# Side-chain substitutions at a nanobody interface with a Roadblock/LAMTOR2 domain

The target is a Roadblock/LAMTOR2 domain-containing protein from Deinococcales.

Target sequence: MDVRDILKDVAQIKGITAAAVVSLEGFVIESTSNGDAAVDLDFLGGVASSSATSAQSLIDAFGKGKMNHMMIEFDEGPVLMSTLGDFMLLTTLESAQDLGRVRFQLKKFLPQLSSALQA

Starting nanobody, numbered sequentially along the chain: QVQLVESGGGLVQAGGSLRLSCAASGFISDRTILHWYRQAPGKEREWVAAIYLSSGSAHYADSVKGRFTISRDNAKNTVYLQMNSLKPEDTAVYYCNVLEILEGGKVESYWGQGTQVTVSA

The two are predicted to dock like this:
């Protein structure tokens, strides 16, 4: 199962509008969207990468290790960033109310994505 | 197999400039990200800059923004790192890395052997 197929399954999680695997620099490796999502994932990937770098600097100042997840909540729903080794999974959600369920459901996909990126 | 050869390293005084090259042999698709990394003695390898070969979109680590510029010559399969206003803390072995994005999102990574940059105070 390749990254594209796994991302399609991720995008079928209720509440997710788009999903992308991005490099730490923000370049999109693969992406998918569900329904009416009109998000420019290339632009969002670049912004997310810059945000993750800033968050990692803060974490480093506290000596807390590596970022695992970062969520930024916007008026139109959150963006969730999850670390995948040298990559990130970027997901956009319809509502912050979906965050807990989505994070729980994503747990099984993160190892699958890591493996498929290397395969 | 893609082989990568870095060149252009050397000894330079603080405030000086160097231009590194990363030449690739073999086929490289447009769906390729080329990175520069560096590793100082006793430190972990750190990312410096990256460029997406199809678009020319480039990104930089905060420590080098405004001083370093990454550029490409796709006709020659070569990427350059122009390093200006060099500081002693820029002293490191500089490596290029190619990340090829294949069908279905599989990635393949290739590393060069590195080129030494030494910046004297």
């Amino acid at each position: 199962m390749d990254v594209r197929d796994i991302l399609k399954d991720v995008a079928q999680i209720k509440g997710i509008t788009a999903a992308a695997v991005v490099s730490l620099e923000g370049f999109v490796i693969e992406s998918t969207s569900n329904g009416d999502a009109a998000v420019d994932l290339d632009f969002l990937g670049g912004v997310a990468s810059s945000s993750a770098t800033s968050a990692q600097s803060l974490i480093d100042a506290f000596g807390k290790g590596k970022m695992n997840h970062m969520m930024i909540e916007f008026d139109e729903g959150p963006v969730l960033m999850s670390t995948l080794g040298d990559f990130m999974l970027l997901t956009t959600l319809e509502s912050a109310q979906d965050l807990g369920r989505v994070r729980f459901q994503l747990k099984k996909f993160l190892p699958q994505l890591s493996s498929a990126l290397q395969a | 197999q893609v082989q990568l050869v870095e060149s252009g390293g050397g000894l330079v005084q603080a405030g000086g400039s160097l231009r590194l090259s990363c030449a690739a042999s073999g086929f490289i698709s447009d769906r390729t990200i080329l990175h520069w990394y560096r590793q100082a003695p006793g430190k972990e390898r750190e990312w410096v800059a990256a460029i997406y070969l199809s678009s020319g979109s480039a990104h930089y680590a905060d420590s080098v923004k405004g001083r370093f510029t990454i550029s490409r010559d796709n006709a020659k399969n070569t990427v350059y790192l122009q390093m200006n206003s060099l500081k002693p803390e820029d002293t490191a072995v500089y490596y290029c890395n190619v990340l090829e994005i294949l069908e279905g999102g599989k990635v393949e990574s290739y590393w060069g052997q590195g080129t030494q940059v030494t910046v004297s105070a």

All structures and binding effects described here come from computation, not from measurement.

## The binding loops and their nonpolar contacts

The first candidate has leucine in place of Ile33 in CDR1 and histidine in place of Leu99 in CDR3, residues that pack against target Phe27 and Phe87, respectively. Following these substitutions, the binder is predicted to bind far more weakly than the starting design, the initial baseline. No reliable complex emerges. A polar histidine may suit the aromatic surface poorly, but the altered branching at 33 could also be responsible.

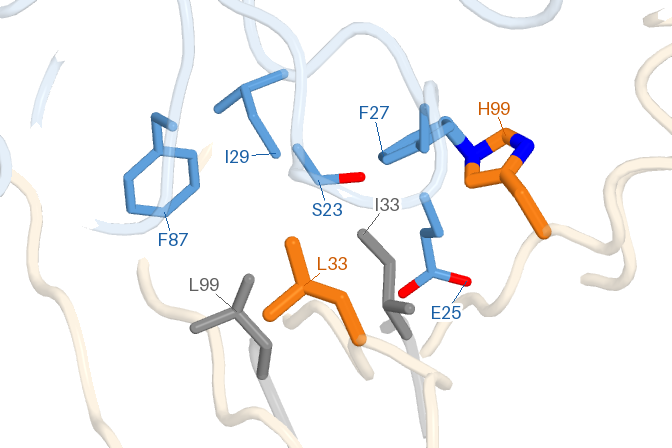
Leucine at 33 and histidine at 99 near target Phe27 and Phe87, with old side chains gray, new ones orange and target residues blue. Throughout, dashed lines are the polar contacts of just the one model drawn; the text goes by what most predictions agree on, which may be fewer bonds.

The next candidate puts proline in place of both Gly105, which grazes the target, and Val107, which packs against target Phe87 and Leu117 and forms a backbone hydrogen bond with the latter. Compared with the baseline, it shows a large loss of predicted affinity. Its placement is uncertain. Proline lacks an amide hydrogen and restricts the backbone, so it plausibly disrupts this pairing.

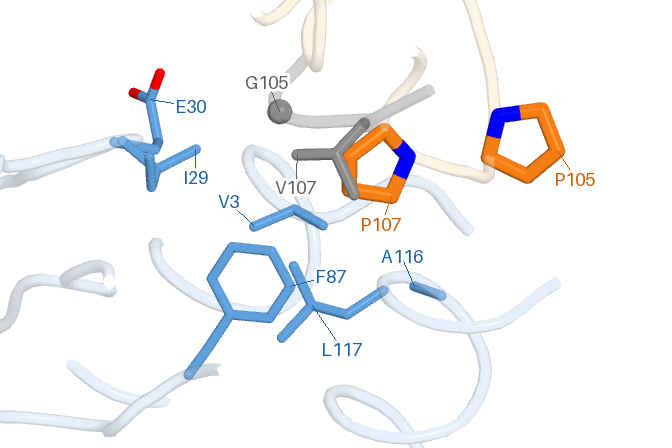
Prolines at 105 and 107, with target Val3, Glu30, Phe87 and Leu117.

Leucine in place of Ile51 and phenylalanine in place of Ser57 alter CDR2 residues that skim target Phe27. They come with tryptophan in place of Gly104, whose backbone hydrogen-bonds to that of target Val3 and Arg4. The combination seems to hurt predicted binding badly. No dependable pose results; one possibility is that the close backbone approach leaves no room for an indole.

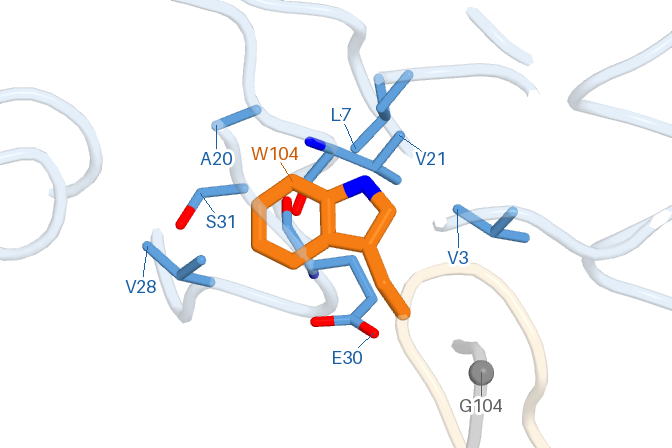
Tryptophan at 104, laid onto the earlier pose, with target Val3, Val28 and Glu30.

Tyrosine in place of Ser57 is paired with isoleucine in place of Lys106, which rests against the target's terminal Ala119. This form is predicted to perform far worse than the baseline. With no credible pose, crowding at 57 cannot be distinguished from loss of the long, basic side chain at 106.

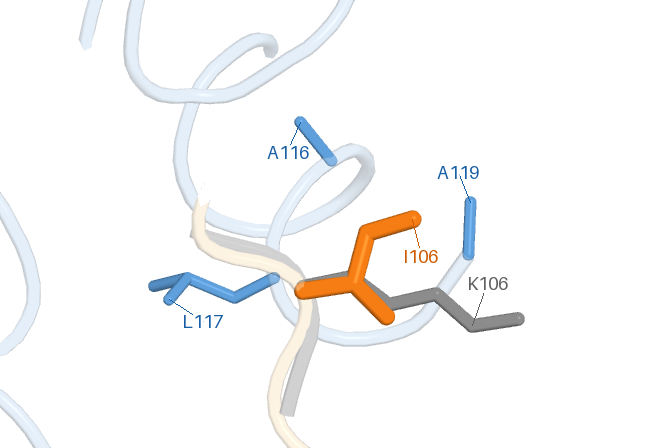
Isoleucine at 106, laid onto the earlier pose, with target Leu117 and Ala119.

Another candidate has methionine in place of Ile101, which packs on target Ile29, and glutamine in place of Val107, the partner of target Phe87 and Leu117. The variant performs much worse than the baseline in the prediction. Its binding mode is unresolved, although a polar amide is probably ill suited to this hydrophobic patch.

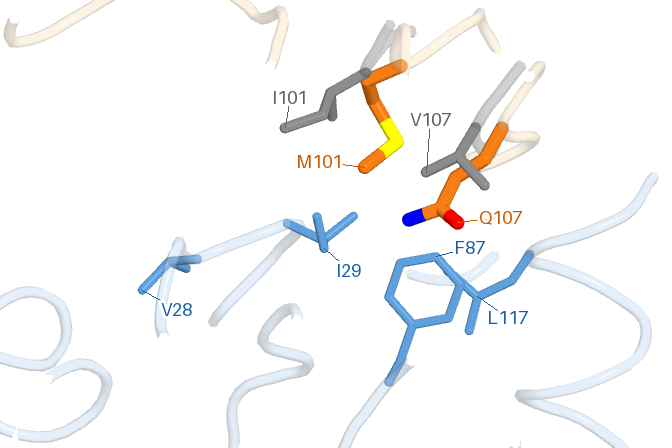
Methionine at 101 and glutamine at 107, laid onto the earlier pose, with target Ile29, Phe87 and Leu117.

## The CDR3 flank, target Asp86 and the target's C-terminus

Threonine in place of Ser57, at the edge of target Phe27, accompanies arginine in place of Ser109, which has no stable contact. Following these substitutions, the binder is predicted to bind more strongly, and it becomes the baseline. Thr57 still only brushes the ring, while Arg109 just reaches target Asp86 and Phe87, suggesting a favorable charge pairing with the aspartate. Elsewhere, binder Tyr37 takes over from His35 in hydrogen bonding to target Glu25, and binder Ala50 and Leu99 lose their packing on target Glu25 and Phe87, respectively.

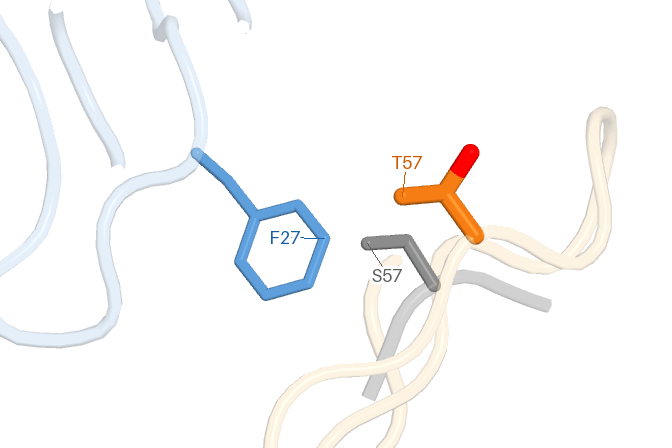
Threonine at 57 beside target Phe27.

Arginine in place of Lys106 changes the residue lying against target Ala119. Relative to the baseline, this binder gains predicted affinity, and the substitution is kept. Arg106 packs on target Gln118 as well as Ala119, probably because the broader guanidinium group covers more surface while retaining the charge. Binder Leu99 regains target Phe87, and binder Glu108 ceases to pack on target Ala119.

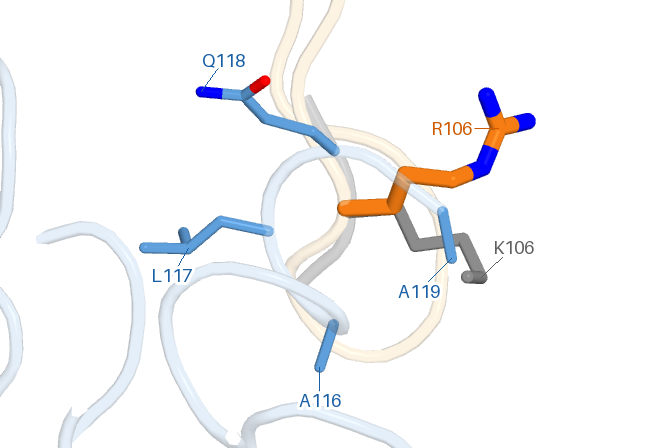
Arginine at 106, with target Gln118 and Ala119.

The next candidate has glycine in place of Leu99, proline in place of Gly104 and serine in place of Arg109. The old residues respectively pack on target Phe87, pair with the backbone of target Val3 and Arg4, and form what is now a salt bridge with target Asp86. These changes seem to hurt predicted binding severely. No trustworthy complex is found, and any of these interactions could have been compromised.

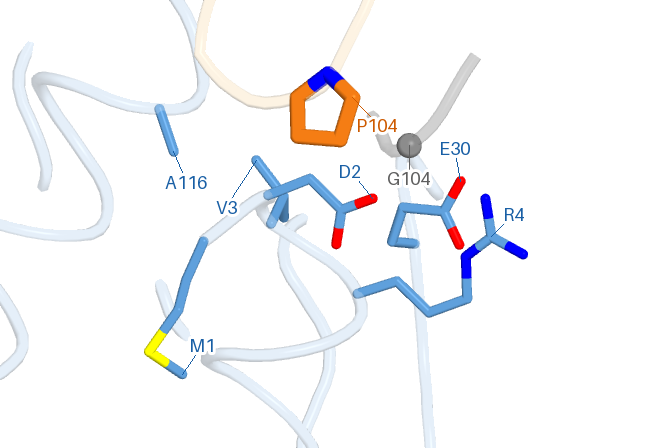
Proline at 104, laid onto the earlier pose, with target Val3 and Arg4.

Tyrosine in place of Leu99 and aspartate in place of Gly104 revisit the contacts with target Phe87 and the target's N-terminal backbone. This form is computed to perform far worse than the baseline. It has no well-defined pose. Tyrosine may be too bulky, or aspartate may disfavor a loop conformation open to glycine.

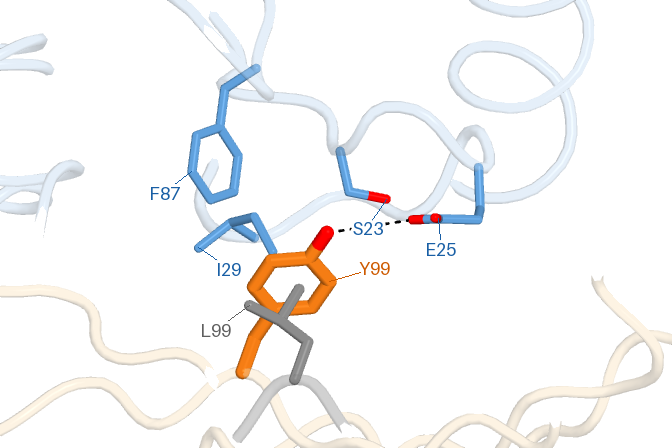
Tyrosine at 99, with target Glu25, Ile29 and Phe87.

Serine in place of Arg109 is then tested alone, at the salt bridge to target Asp86. The variant is predicted to perform worse than the baseline. Ser109 makes no lasting contact, and new packing of binder Thr57 on target Phe27 evidently does not compensate. This isolates a contribution from arginine, most likely electrostatic.

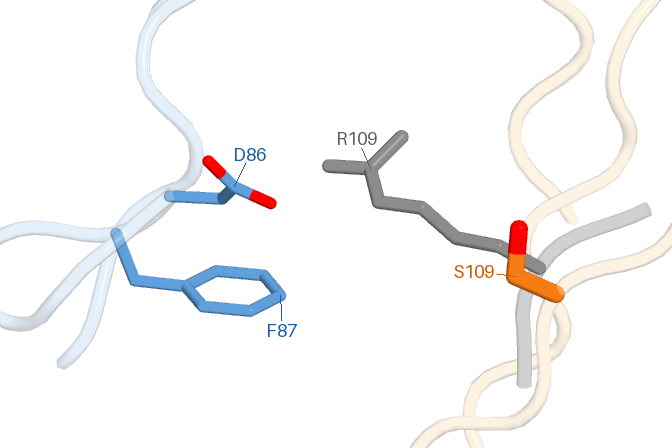
Serine at 109, with target Asp86 and Phe87.

Isoleucine in place of Thr32 and arginine in place of Glu108 alter residues with no persistent target contact. Following these substitutions, the binder is expected to bind more strongly, and both are carried forward. Ile32 stays clear of the target, whereas Arg108 hydrogen-bonds to the backbone of target Ala119. A positive charge plausibly suits the chain end better than a negative one, though an indirect effect of Ile32 remains possible.

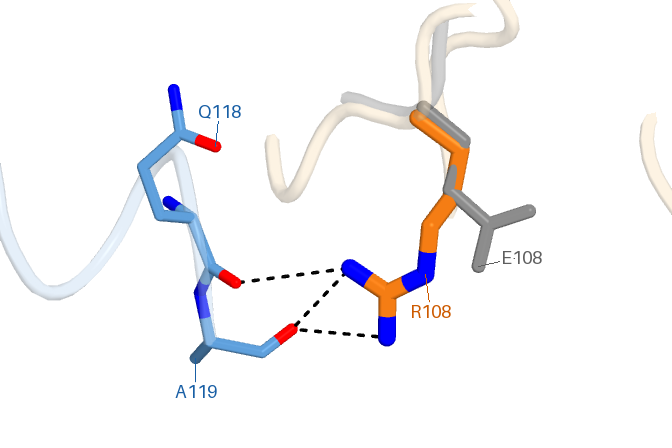
Arginine at 108, with target Gln118 and Ala119.

## The CDR3 tip and its neighboring contacts

One candidate combines glutamate in place of Leu99, tyrosine in place of Gly104 and histidine in place of Gly105. The leucine packs on target Phe87, while the glycine backbones bond to target Val3 and Arg4 and to target Glu30, respectively. Compared with the baseline, predicted affinity falls sharply. The pose is indeterminate; a charge against a nonpolar surface and rings in a tight loop are both plausible causes.

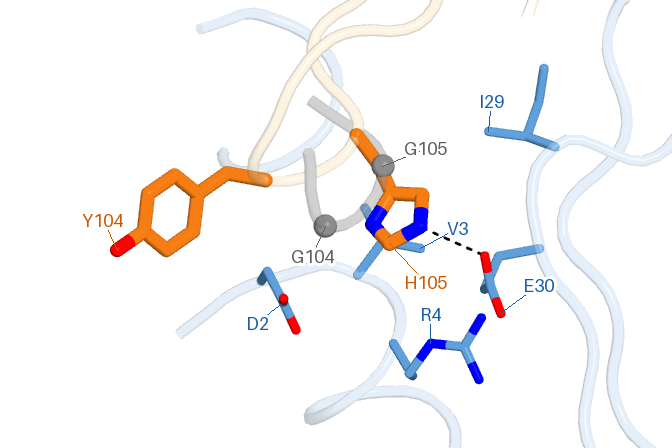
Tyrosine at 104 and histidine at 105, with target Val3, Arg4 and Glu30.

Proline in place of Arg109 changes a residue that now only grazes target Asp86 and Phe87. The substitution seems to hurt predicted binding. Pro109 has no regular contact, and the hydrogen bond to target Glu25 reverts from binder Tyr37 to His35. As with serine, the lost positive charge may matter, even without a persistent salt bridge.

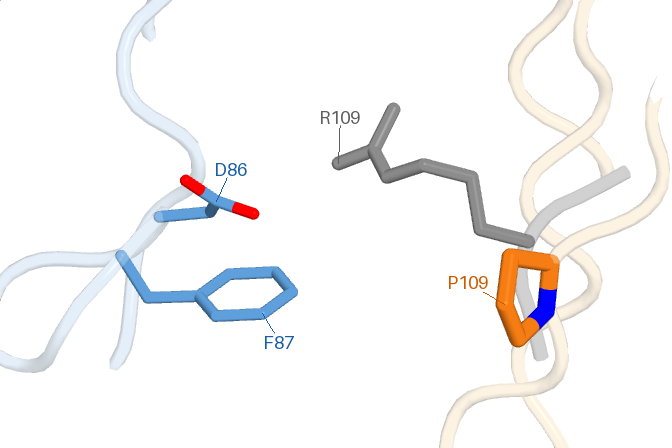
Proline at 109, with target Asp86 and Phe87.

Tyrosine in place of Arg106, leucine in place of Val107 and methionine in place of Arg108 rework the segment that bonds to the backbone of target Leu117 and Ala119. This form is predicted to perform far worse than the baseline. Tyr106 turns to target Asp2, Met108 barely reaches target Ala119, and Leu107 keeps the hydrophobic packing but loses the backbone bond. Packing alone apparently cannot hold this segment as well.

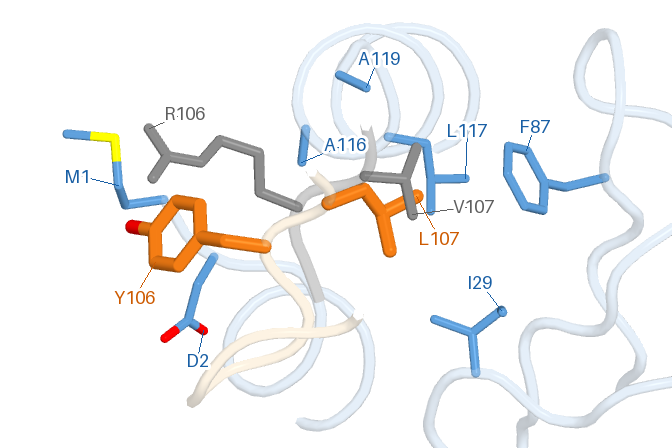
Tyrosine at 106 and leucine at 107, with target Asp2, Phe87, Leu117 and Ala119.

Lysine in place of Val107 is a single substitution against target Phe87 and Leu117. The variant performs far worse than the baseline in the prediction. No convincing complex forms. Although positive charge is favored on either side, this position seems to need a compact nonpolar group.

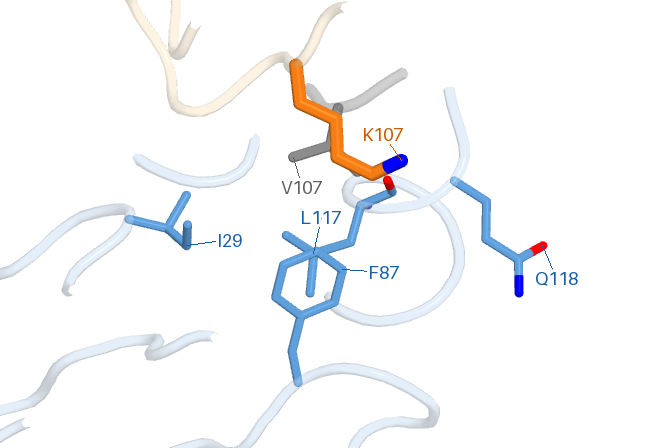
Lysine at 107, with target Ile29, Phe87 and Leu117.

Tyrosine in place of His35, which packs on target Glu25, is combined with glutamate in place of Gly104, the backbone partner of target Val3 and Arg4. Following these substitutions, the binder is predicted to bind much more weakly. Tyr35 hydrogen-bonds to target Glu25, but binder Tyr37 no longer does. Glu104 loses the backbone pairing and sits against the like-charged target Asp2. Binder Val107 also loses its backbone bond, suggesting that the loop is displaced.

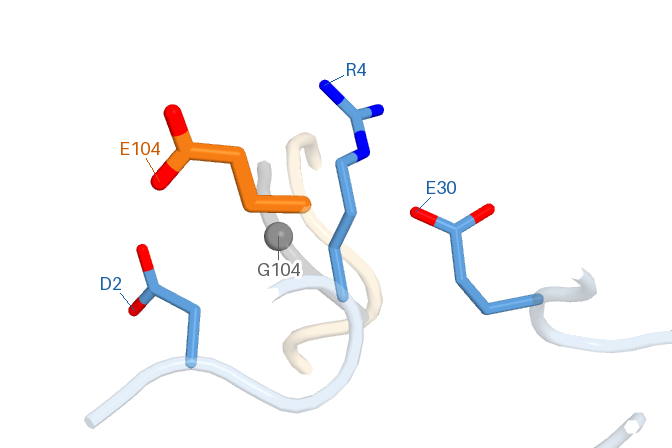
Glutamate at 104, with target Asp2, Arg4 and Glu30.

## CDR2 and the surface around target Phe27

The next candidate has arginine in place of Tyr52, which packs on target Phe27, threonine in place of the noncontacting Leu53, and arginine in place of Glu103, which forms a salt bridge with target Arg4. It shows a gain in predicted affinity and becomes the baseline. Arg52 retains the packing while adding a hydrogen bond to the backbone of target Val28 and a salt bridge with target Asp42, which binder Thr57 and His59 now also contact. Thr53 and Arg103 make no steady contacts, and binder Arg108 loses its bond to target Ala119. Arg52 is the likeliest source of the gain, although it is not tested alone.

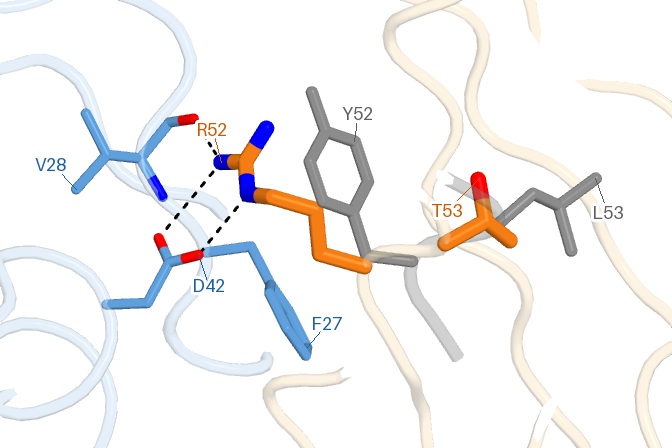
Arginine at 52 and threonine at 53, with target Phe27, Val28 and Asp42.

Isoleucine in place of Thr53 and threonine in place of Ala58 alter residues without stable target contacts. The changes seem to do essentially nothing to predicted binding, so the baseline stands. Ile53 remains off the interface and Thr58 merely skims target Phe27, consistent with peripheral positions.

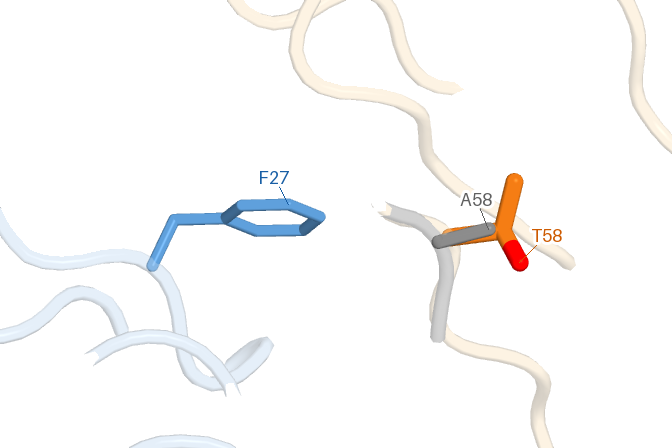
Threonine at 58 beside target Phe27.

Isoleucine in place of Ala50 and threonine in place of Ile51 change residues that respectively pack on and graze target Phe27. They come with asparagine in place of Gly104, which pairs with target Val3 and Arg4. This form is predicted to perform far worse than the baseline. It yields no reliable pose, and either crowding at 50 or loss of the glycine could explain that.

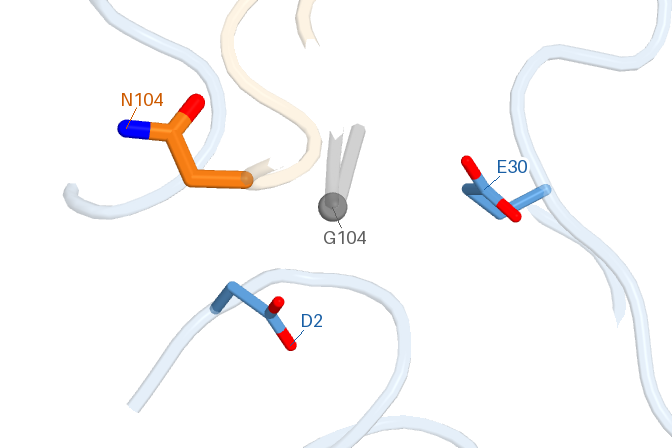
Asparagine at 104, laid onto the earlier pose, with target Asp2 and Glu30.

## The interface as a whole

The best design carries Ile32, Arg52, Thr53, Thr57, Arg103, Arg106, Arg108 and Arg109. It is predicted to bind far better than the starting nanobody, with a confidently modelled interface.

Final sequence: QVQLVESGGGLVQAGGSLRLSCAASGFISDRIILHWYRQAPGKEREWVAAIRTSSGTAHYADSVKGRFTISRDNAKNTVYLQMNSLKPEDTAVYYCNVLEILRGGRVRRYWGQGTQVTVSA

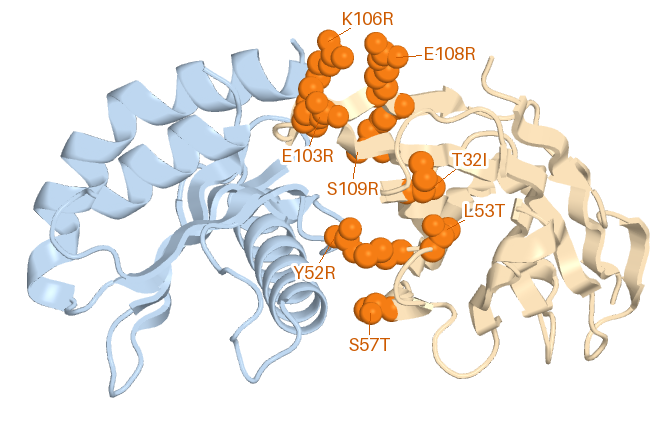
The final complex, with the target pale blue, the binder pale orange and side chains that differ from the start as orange spheres.

The predictions favor a binder that surrounds target Phe27 with Ile33, Ala50, Arg52 and His59, the arginine also reaching target Asp42. Binder His35, Tyr37 and Trp47 accommodate target Glu25 through packing and hydrogen bonding. In CDR3, the favored side chains are aliphatic at 99, 101 and 107, facing target Phe87, Ile29 and Leu117. Arginine is preferred at 106, against the target's C-terminus, at 109, near target Asp86, and possibly at 108.

The predictions also favor keeping Gly104, Gly105 and Val107, whose backbones hydrogen-bond to the target. They argue against charge at 107 and loss of the arginine at 109. Replacing Gly104 or Leu99, or placing an aromatic residue at 57, also appears best avoided, with the caveat that these changes are only ever tested alongside others.